Target, a MerR family transcriptional regulator from Paenibacillus: MLTYKIDEVAKQCGLTKRTIRYYEEIGLLPSPQRSEGNMRLYTQEDVDLLKKIVSAKEVLGFSLQELQRYISAAEILKGQREEYRERTDNLLPAERREMLEDMEAALNEQLELMEGKINSIRMLQTELEELRVRVRERKILLDKELGSAPS

Starting nanobody, numbered sequentially along the chain: EVQLLESGGGLVQPGGSLRLSCAASGRTFRLGAMGWFRQAPGKGREFVATISRSSRYIYYGDSVKGRFTISRDNSKNTAYLQMNSLRAEDTAVYYCAAGKNFQLGAPPPEQYDYWGQGTQVTVSS

Co-folded model of the target and the binder:
Amino acid sequence: MLTYKIDEVAKQCGLTKRTIRYYEEIGLLPSPQRSEGNMRLYTQEDVDLLKKIVSAKEVLGFSLQELQRYISAAEILKGQREEYRERTDNLLPAERREMLEDMEAALNEQLELMEGKINSIRMLQTELEELRVRVRERKILLDKELGSAPS
Amino acid sequence: EVQLLESGGGLVQPGGSLRLSCAASGRTFRLGAMGWFRQAPGKGREFVATISRSSRYIYYGDSVKGRFTISRDNSKNTAYLQMNSLRAEDTAVYYCAAGKNFQLGAPPPEQYDYWGQGTQVTVSS
């Protein structure tokens, strides 16, 4: 299994070593395995997770608390999807429905976070569109004055 | 529903080791997290460890970090707590807990839906 040292992870993710350790401390990143020399060893899966965290913060503007909620829901969804796939023939239809309800709840949590971000963007966009309308109206009024002011 | 049954408790000398098991039965397909709490006489419940269903997220209480290891075997619906370098302060009733949800970090006891009856661990010379 290919592993990375913290310096390599920091380079690949565009993060400082302090930030990576902080994410571990607050539980956002799982604790890495350690070498015999007590050096942190990260997997590709850890690197991929860190890249997603960076993207979510920069692109979506997630707070740390929003990231924790999103990742918690993602972990539940992953576990339920794996369980559903592996145990379909061993569960009653009512039990399978309950698993799907749990998956839907986890998806709804993630979708609520996304909708909140989308709505914030839409509100700002609407404000700019309304301002643009007013700017255009003022230009039309001035155009009429310019066209009607020969003397 | 889910029932949890702890085993593996007992009397051990300081520096010794014990392995606790928590077997889950019933509707175990709904379990997202399993964990351990402990309660010493006259004290409140203390968080010991928790593990997500995928085993990717594992958290320990500060007093047990480096000495205890939690794991789970989903094929047996069982969580384990390997306790090494035991101290007198580890003497307590250890409770297994499980819940449908998983929260990053060390969730409070109120976030677990199911509890075992506890197993006594006594560390004494």

Every structure and outcome here is inferred from computer modelling rather than measured.

Round 1. Binder S54, in CDR2, hydrogen-bonds to target E75 through both backbone and side chain. In what direction, if any, would S54N move binding?

Prediction: Neither way; it stays about level. Asparagine keeps a hydrogen bond to E75, though the backbone bond goes, as does binder S52's hold on that glutamate. The starting design remains the reference, our best so far.

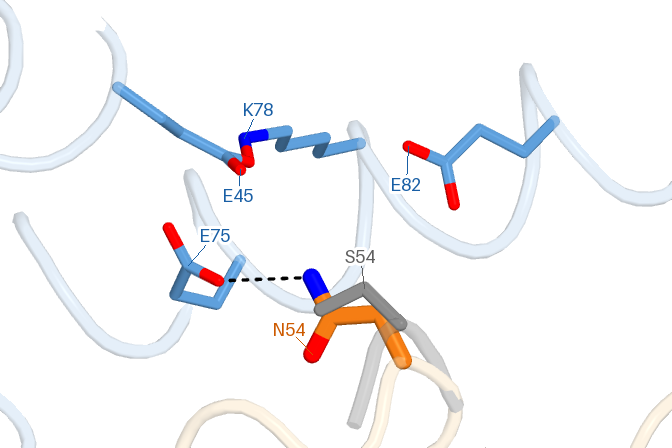
S54N near target E75 and K78, with the old side chain gray, the new one orange and target residues blue. In every panel, a dashed line is a polar contact in that particular model; the text goes by what most predictions agree on, which may be fewer bonds.

Round 2. Binder L104, in CDR3, packs against target L28, Q68 and I71, and its backbone bonds to S72. Would L104I bind better or worse than the reference?

Prediction: Neither, it's about the same. Isoleucine trades target L28 for G27 and keeps the rest, suggesting some tolerance of aliphatic shape. Leucine stays.

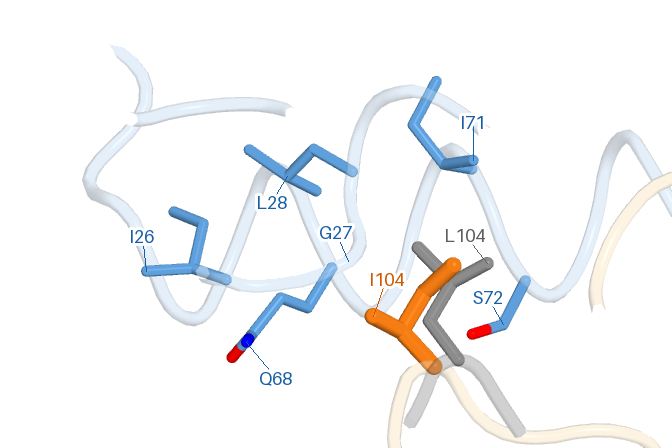
L104I among target G27, L28, Q68, I71 and S72.

Round 3. Binder Y57, in CDR2, rests on target P30, I71 and E75. With Y57F, would you call the result a stronger or weaker binder?

Prediction: Stronger. The ring now also reaches target L49, and binder I58 pairs backbones with target S31. Shedding the hydroxyl probably suits this largely hydrophobic patch. Y57F enters the reference.

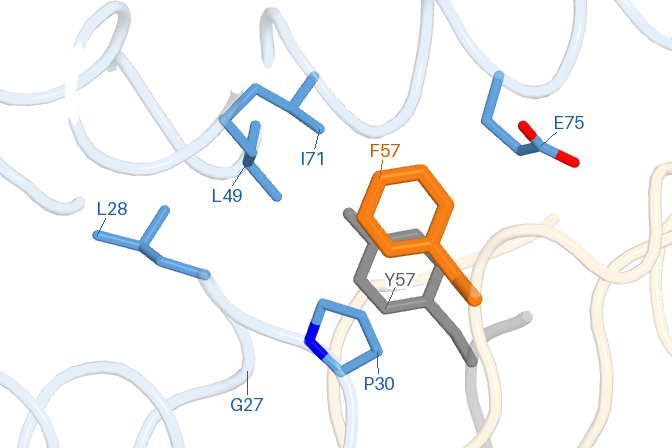
Y57F beside target P30, L49, I71 and E75.

Round 4. Binder I58 makes that backbone pairing, while in CDR3, F102 lies against target E75 and G105 grazes target G27. What consequence do I58T, F102M and G105Y have together?

Prediction: Binding becomes weaker. Y105 meets target Q68, but the pose shifts, T58 loses the pairing, M102 only brushes target I76, and binder Y59 leaves target G27. Those losses may outweigh the gains, and the set is dropped.

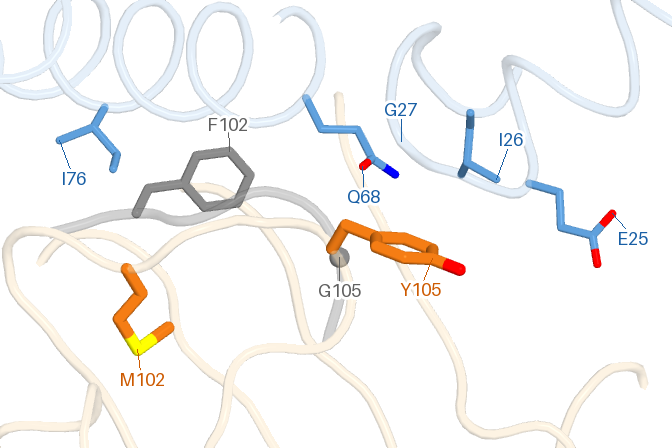
G105Y and F102M near target G27, Q68 and I76, with the old binder laid onto the new pose.

Round 5. Binder G32 and A33, in CDR1, have no lasting target contact; R56, in CDR2, forms salt bridges with target E45 and D46. Is the G32N, A33L, R56Y variant worth pursuing?

Prediction: Yes, it binds far better. Y56 packs on target P30, E45 and L49 and hydrogen-bonds to D46, while N32 reaches target I76 and L33 makes no steady contact. Tyrosine may suit a spot where hydrophobic and acidic surfaces meet, though we cannot divide the credit. All three are carried forward.

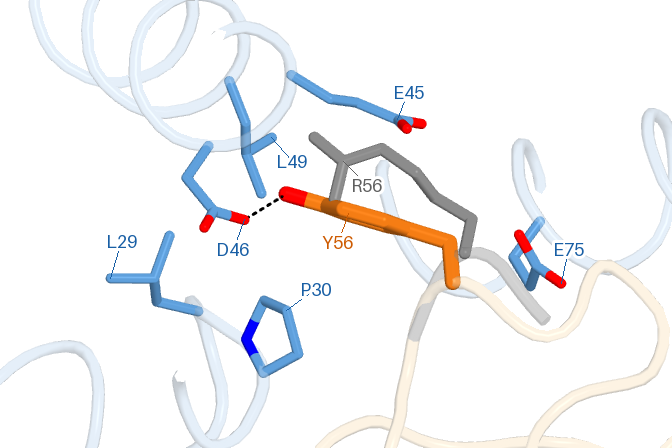
R56Y beside target P30, E45, D46 and L49.

Round 6. Binder Y59, in CDR2, covers target G27 and P30 and hydrogen-bonds to the G27 backbone. Which way would Y59E move binding?

Prediction: Downward. Glutamate scarcely reaches G27, and binder I58 and Y60 lose their backbone bonds to target S31. The tyrosine, which probably steadies this edge, is retained.

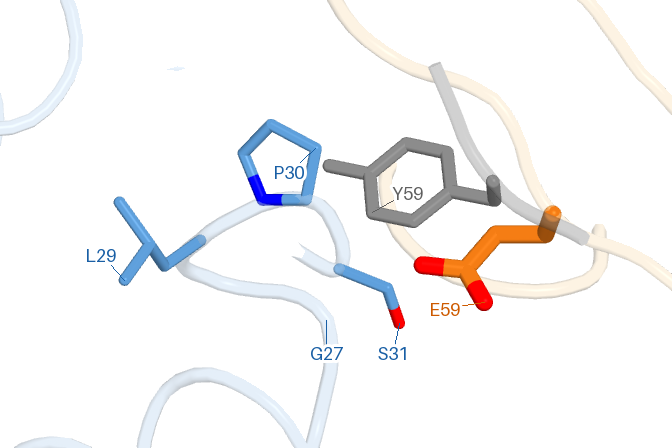
Y59E near target G27, P30 and S31.

Round 7. Binder S55, in CDR2, has no persistent contact with the target. Suppose we order S55P: does it bind better or worse?

Prediction: Neither; it roughly matches the reference. Proline makes no steady contact either, and the loop apparently tolerates its rigidity. Serine stays.

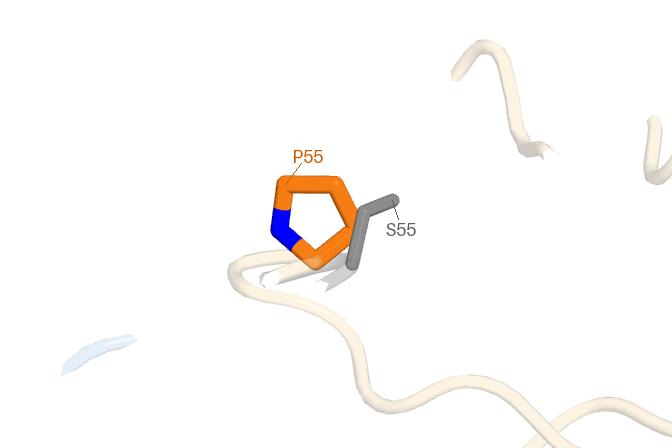
S55P, with no target residue close enough to draw.

Round 8. In CDR1, binder R27 forms a salt bridge with target E98, and T28 hydrogen-bonds to target R87. Binder F57 sits in its hydrophobic patch. Do R27K, T28D and F57I make a stronger or weaker binder?

Prediction: Much weaker. The model finds no convincing placement, so contacts cannot explain the result. Losing the flat ring at 57 is one possible cause, and the reference stands.

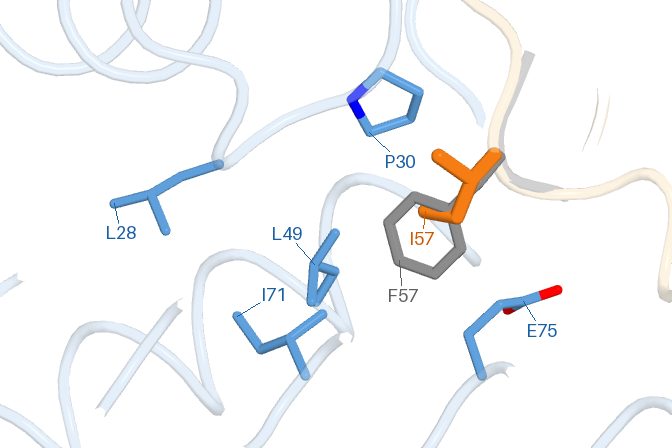
F57I with target P30, L49, I71 and E75.

Round 9. Binder R30, in CDR1, pairs with target E98 and D102. In CDR3, N101 skims target I76, and F102 packs on target S72, E75 and I76. What do R30Y, N101I and F102N do to binding?

Prediction: It becomes far weaker. Y30 still touches both acids but cannot form salt bridges, I101 only skims I76, and N102 has just a backbone bond to S72. Lost charge and lost aromatic packing may both matter. None is kept.

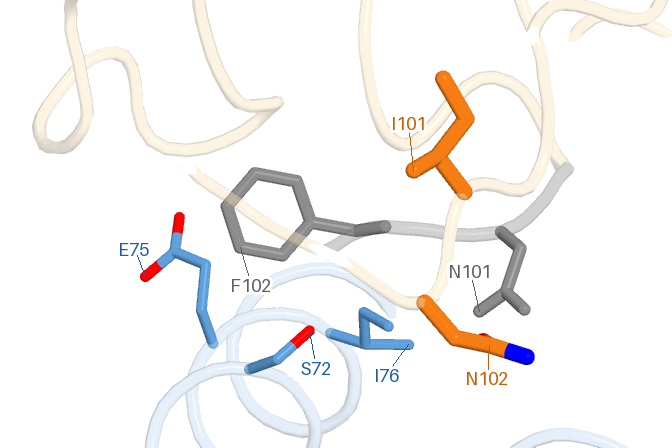
F102N and N101I near target S72, E75 and I76.

Round 10. Again take binder R30 at its acids, S55 without steady contact, and F57 against target P30, L49, I71 and E75. Is R30H, S55N, F57K worth pursuing?

Prediction: No, it binds far worse. No reliable pose emerges. Histidine is mostly uncharged and lysine would put charge in a greasy patch, but these explanations remain guesses. We keep the reference.

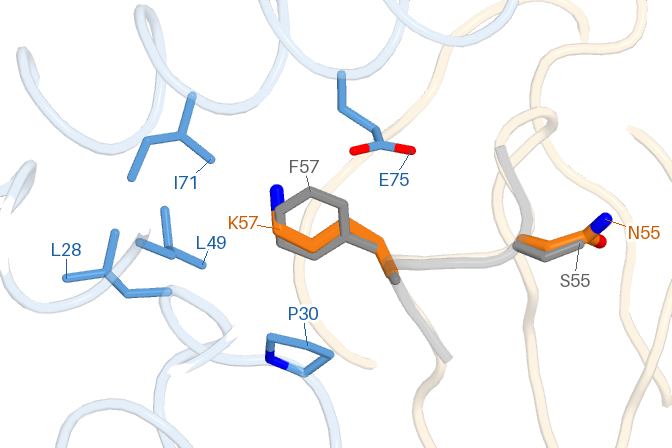
F57K and S55N, with target P30, L49, I71 and E75.

Round 11. Binder S52, in CDR2, hydrogen-bonds to target E75; Y59 holds target G27 and P30; F102 lies along target S72, E75 and I76. Where would S52D, Y59L and F102W take binding?

Prediction: Sharply downward. The placement is too uncertain to read contacts from. Aspartate might repel E75, although the altered rings could also contribute. The set is discarded.

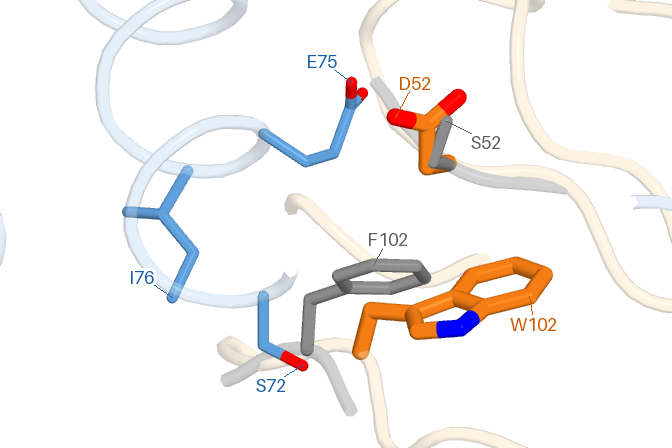
F102W and S52D near target S72, E75 and I76, with the variant laid onto the earlier design's pose.

Round 12. Binder R27 pairs with target E98, S55 has no steady partner, and Y59 bonds to the backbone of target G27. Would R27K, S55A and Y59F bind better or worse?

Prediction: Worse; binding drops. K27 preserves the salt bridge, A55 stays clear of the target, and F59 keeps the packing but loses the hydrogen bond. The missing hydroxyl is the likeliest cause, though it is not tested alone. The reference holds.

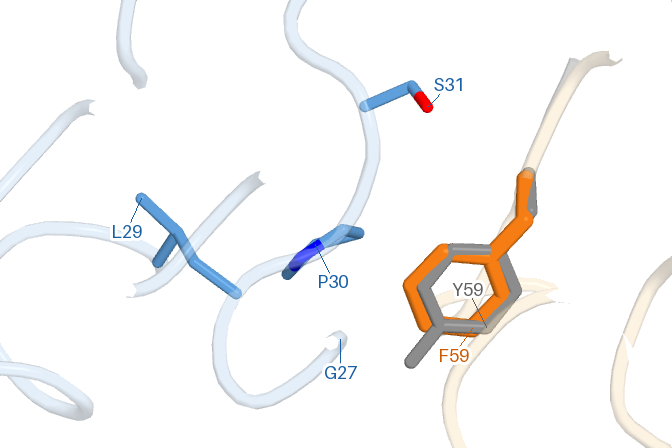
Y59F beside target G27, P30 and S31.

Round 13. Binder R27 has its salt bridge to target E98. F29, in CDR1, packs on target R87, L91, E95 and M99, and S54 bonds to target E75. Stronger or weaker with R27Q, F29M and S54A?

Prediction: Far weaker. Q27 loses its partner, M29 holds only M99, and A54 gives up the side-chain bond to E75. The losses plausibly add up, and none of these substitutions is adopted.

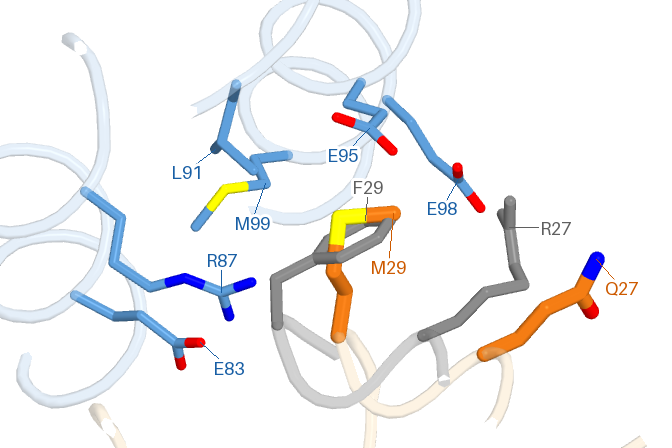
F29M and R27Q near target R87, L91, E95, E98 and M99.

Round 14. Binder N32 touches target I76; R53, in CDR2, packs on target G79 and pairs with E83; F57 reaches target L49. What follows from N32A, R53Y and F57Y?

Prediction: Binding becomes much weaker. A32 loses contact, Y53 gains a backbone bond to target E75 but forfeits the salt bridge, and Y57 misses L49. Undoing round 3 probably explains part of it. The reference is unchanged.

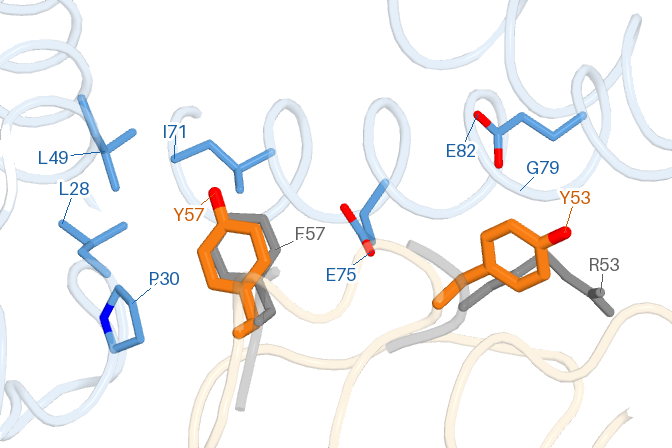
F57Y and R53Y with target P30, L49, I71, E75 and G79.

Round 15. Binder R30 pairs with target E98 and D102, R53 pairs with target E83, and F57 covers its hydrophobic patch. Is R30Y, R53Q, F57K worth pursuing?

Prediction: No, it binds far worse. The model settles on no trustworthy arrangement. Removing charge from acidic sites while adding it to a hydrophobic one is a plausible cause. We set it aside.

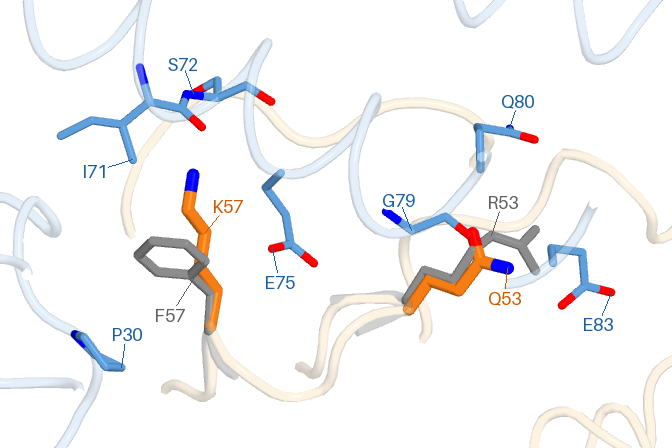
F57K and R53Q near target P30, I71, E75 and E83, with the variant laid onto the earlier design's pose.

Round 16. Binder F29 lies against target R87, L91, E95 and M99, R53 pairs with target E83, and L104 packs on target G27, L28, Q68 and I71. In what direction would F29K, R53K and L104V move binding?

Prediction: Upward. K29 still packs on L91, E95 and M99, and adds a salt bridge to E83 and a backbone bond to target Q80, despite the like charge of R87 nearby. K53 retains its salt bridge, V104 gives up only L28, and binder R30 switches its pairing from target E98 to E101. Lysine at 29 may supply both packing and charge, but the gain belongs to the set, which becomes the reference.

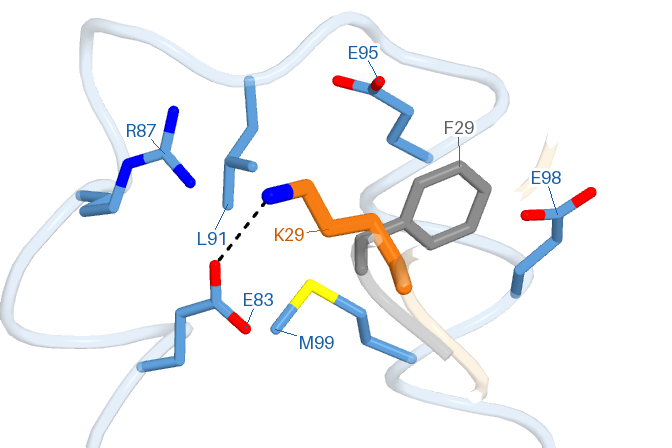
F29K among target E83, R87, L91, E95 and M99.

This design is the overall best, predicted to bind far better than the start. It carries F29K, G32N, A33L, R53K, R56Y, Y57F and L104V.

Final sequence: EVQLLESGGGLVQPGGSLRLSCAASGRTKRLNLMGWFRQAPGKGREFVATISKSSYFIYYGDSVKGRFTISRDNSKNTAYLQMNSLRAEDTAVYYCAAGKNFQVGAPPPEQYDYWGQGTQVTVSS

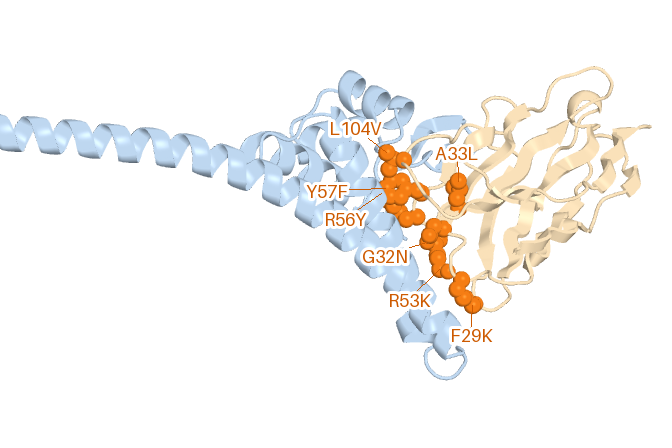
The final complex, target pale blue and binder pale orange, with side chains that differ from the start as orange spheres.

So what does this target want? The predictions favor positive side chains at binder 27, 29, 30 and 53, facing target E83, E98, E101 and D102. They favor aromatic CDR2 residues around target P30: phenylalanine at 57 for the hydrophobic patch, and tyrosines at 56 and 59, whose hydroxyls can reach target D46 and the G27 backbone. The preferred design also keeps serines at binder 52 and 54 for target E75, N32 and F102 against target I76, an aliphatic residue at 104, and backbone bonds from 58 and 60 to target S31.

The predictions argue against glutamate at binder 59 or a hydroxyl at 57. More tentatively, since these changes came in groups, they disfavor removing the positive charges, replacing the rings at 57, 59 or 102, or placing an acid beside target E75.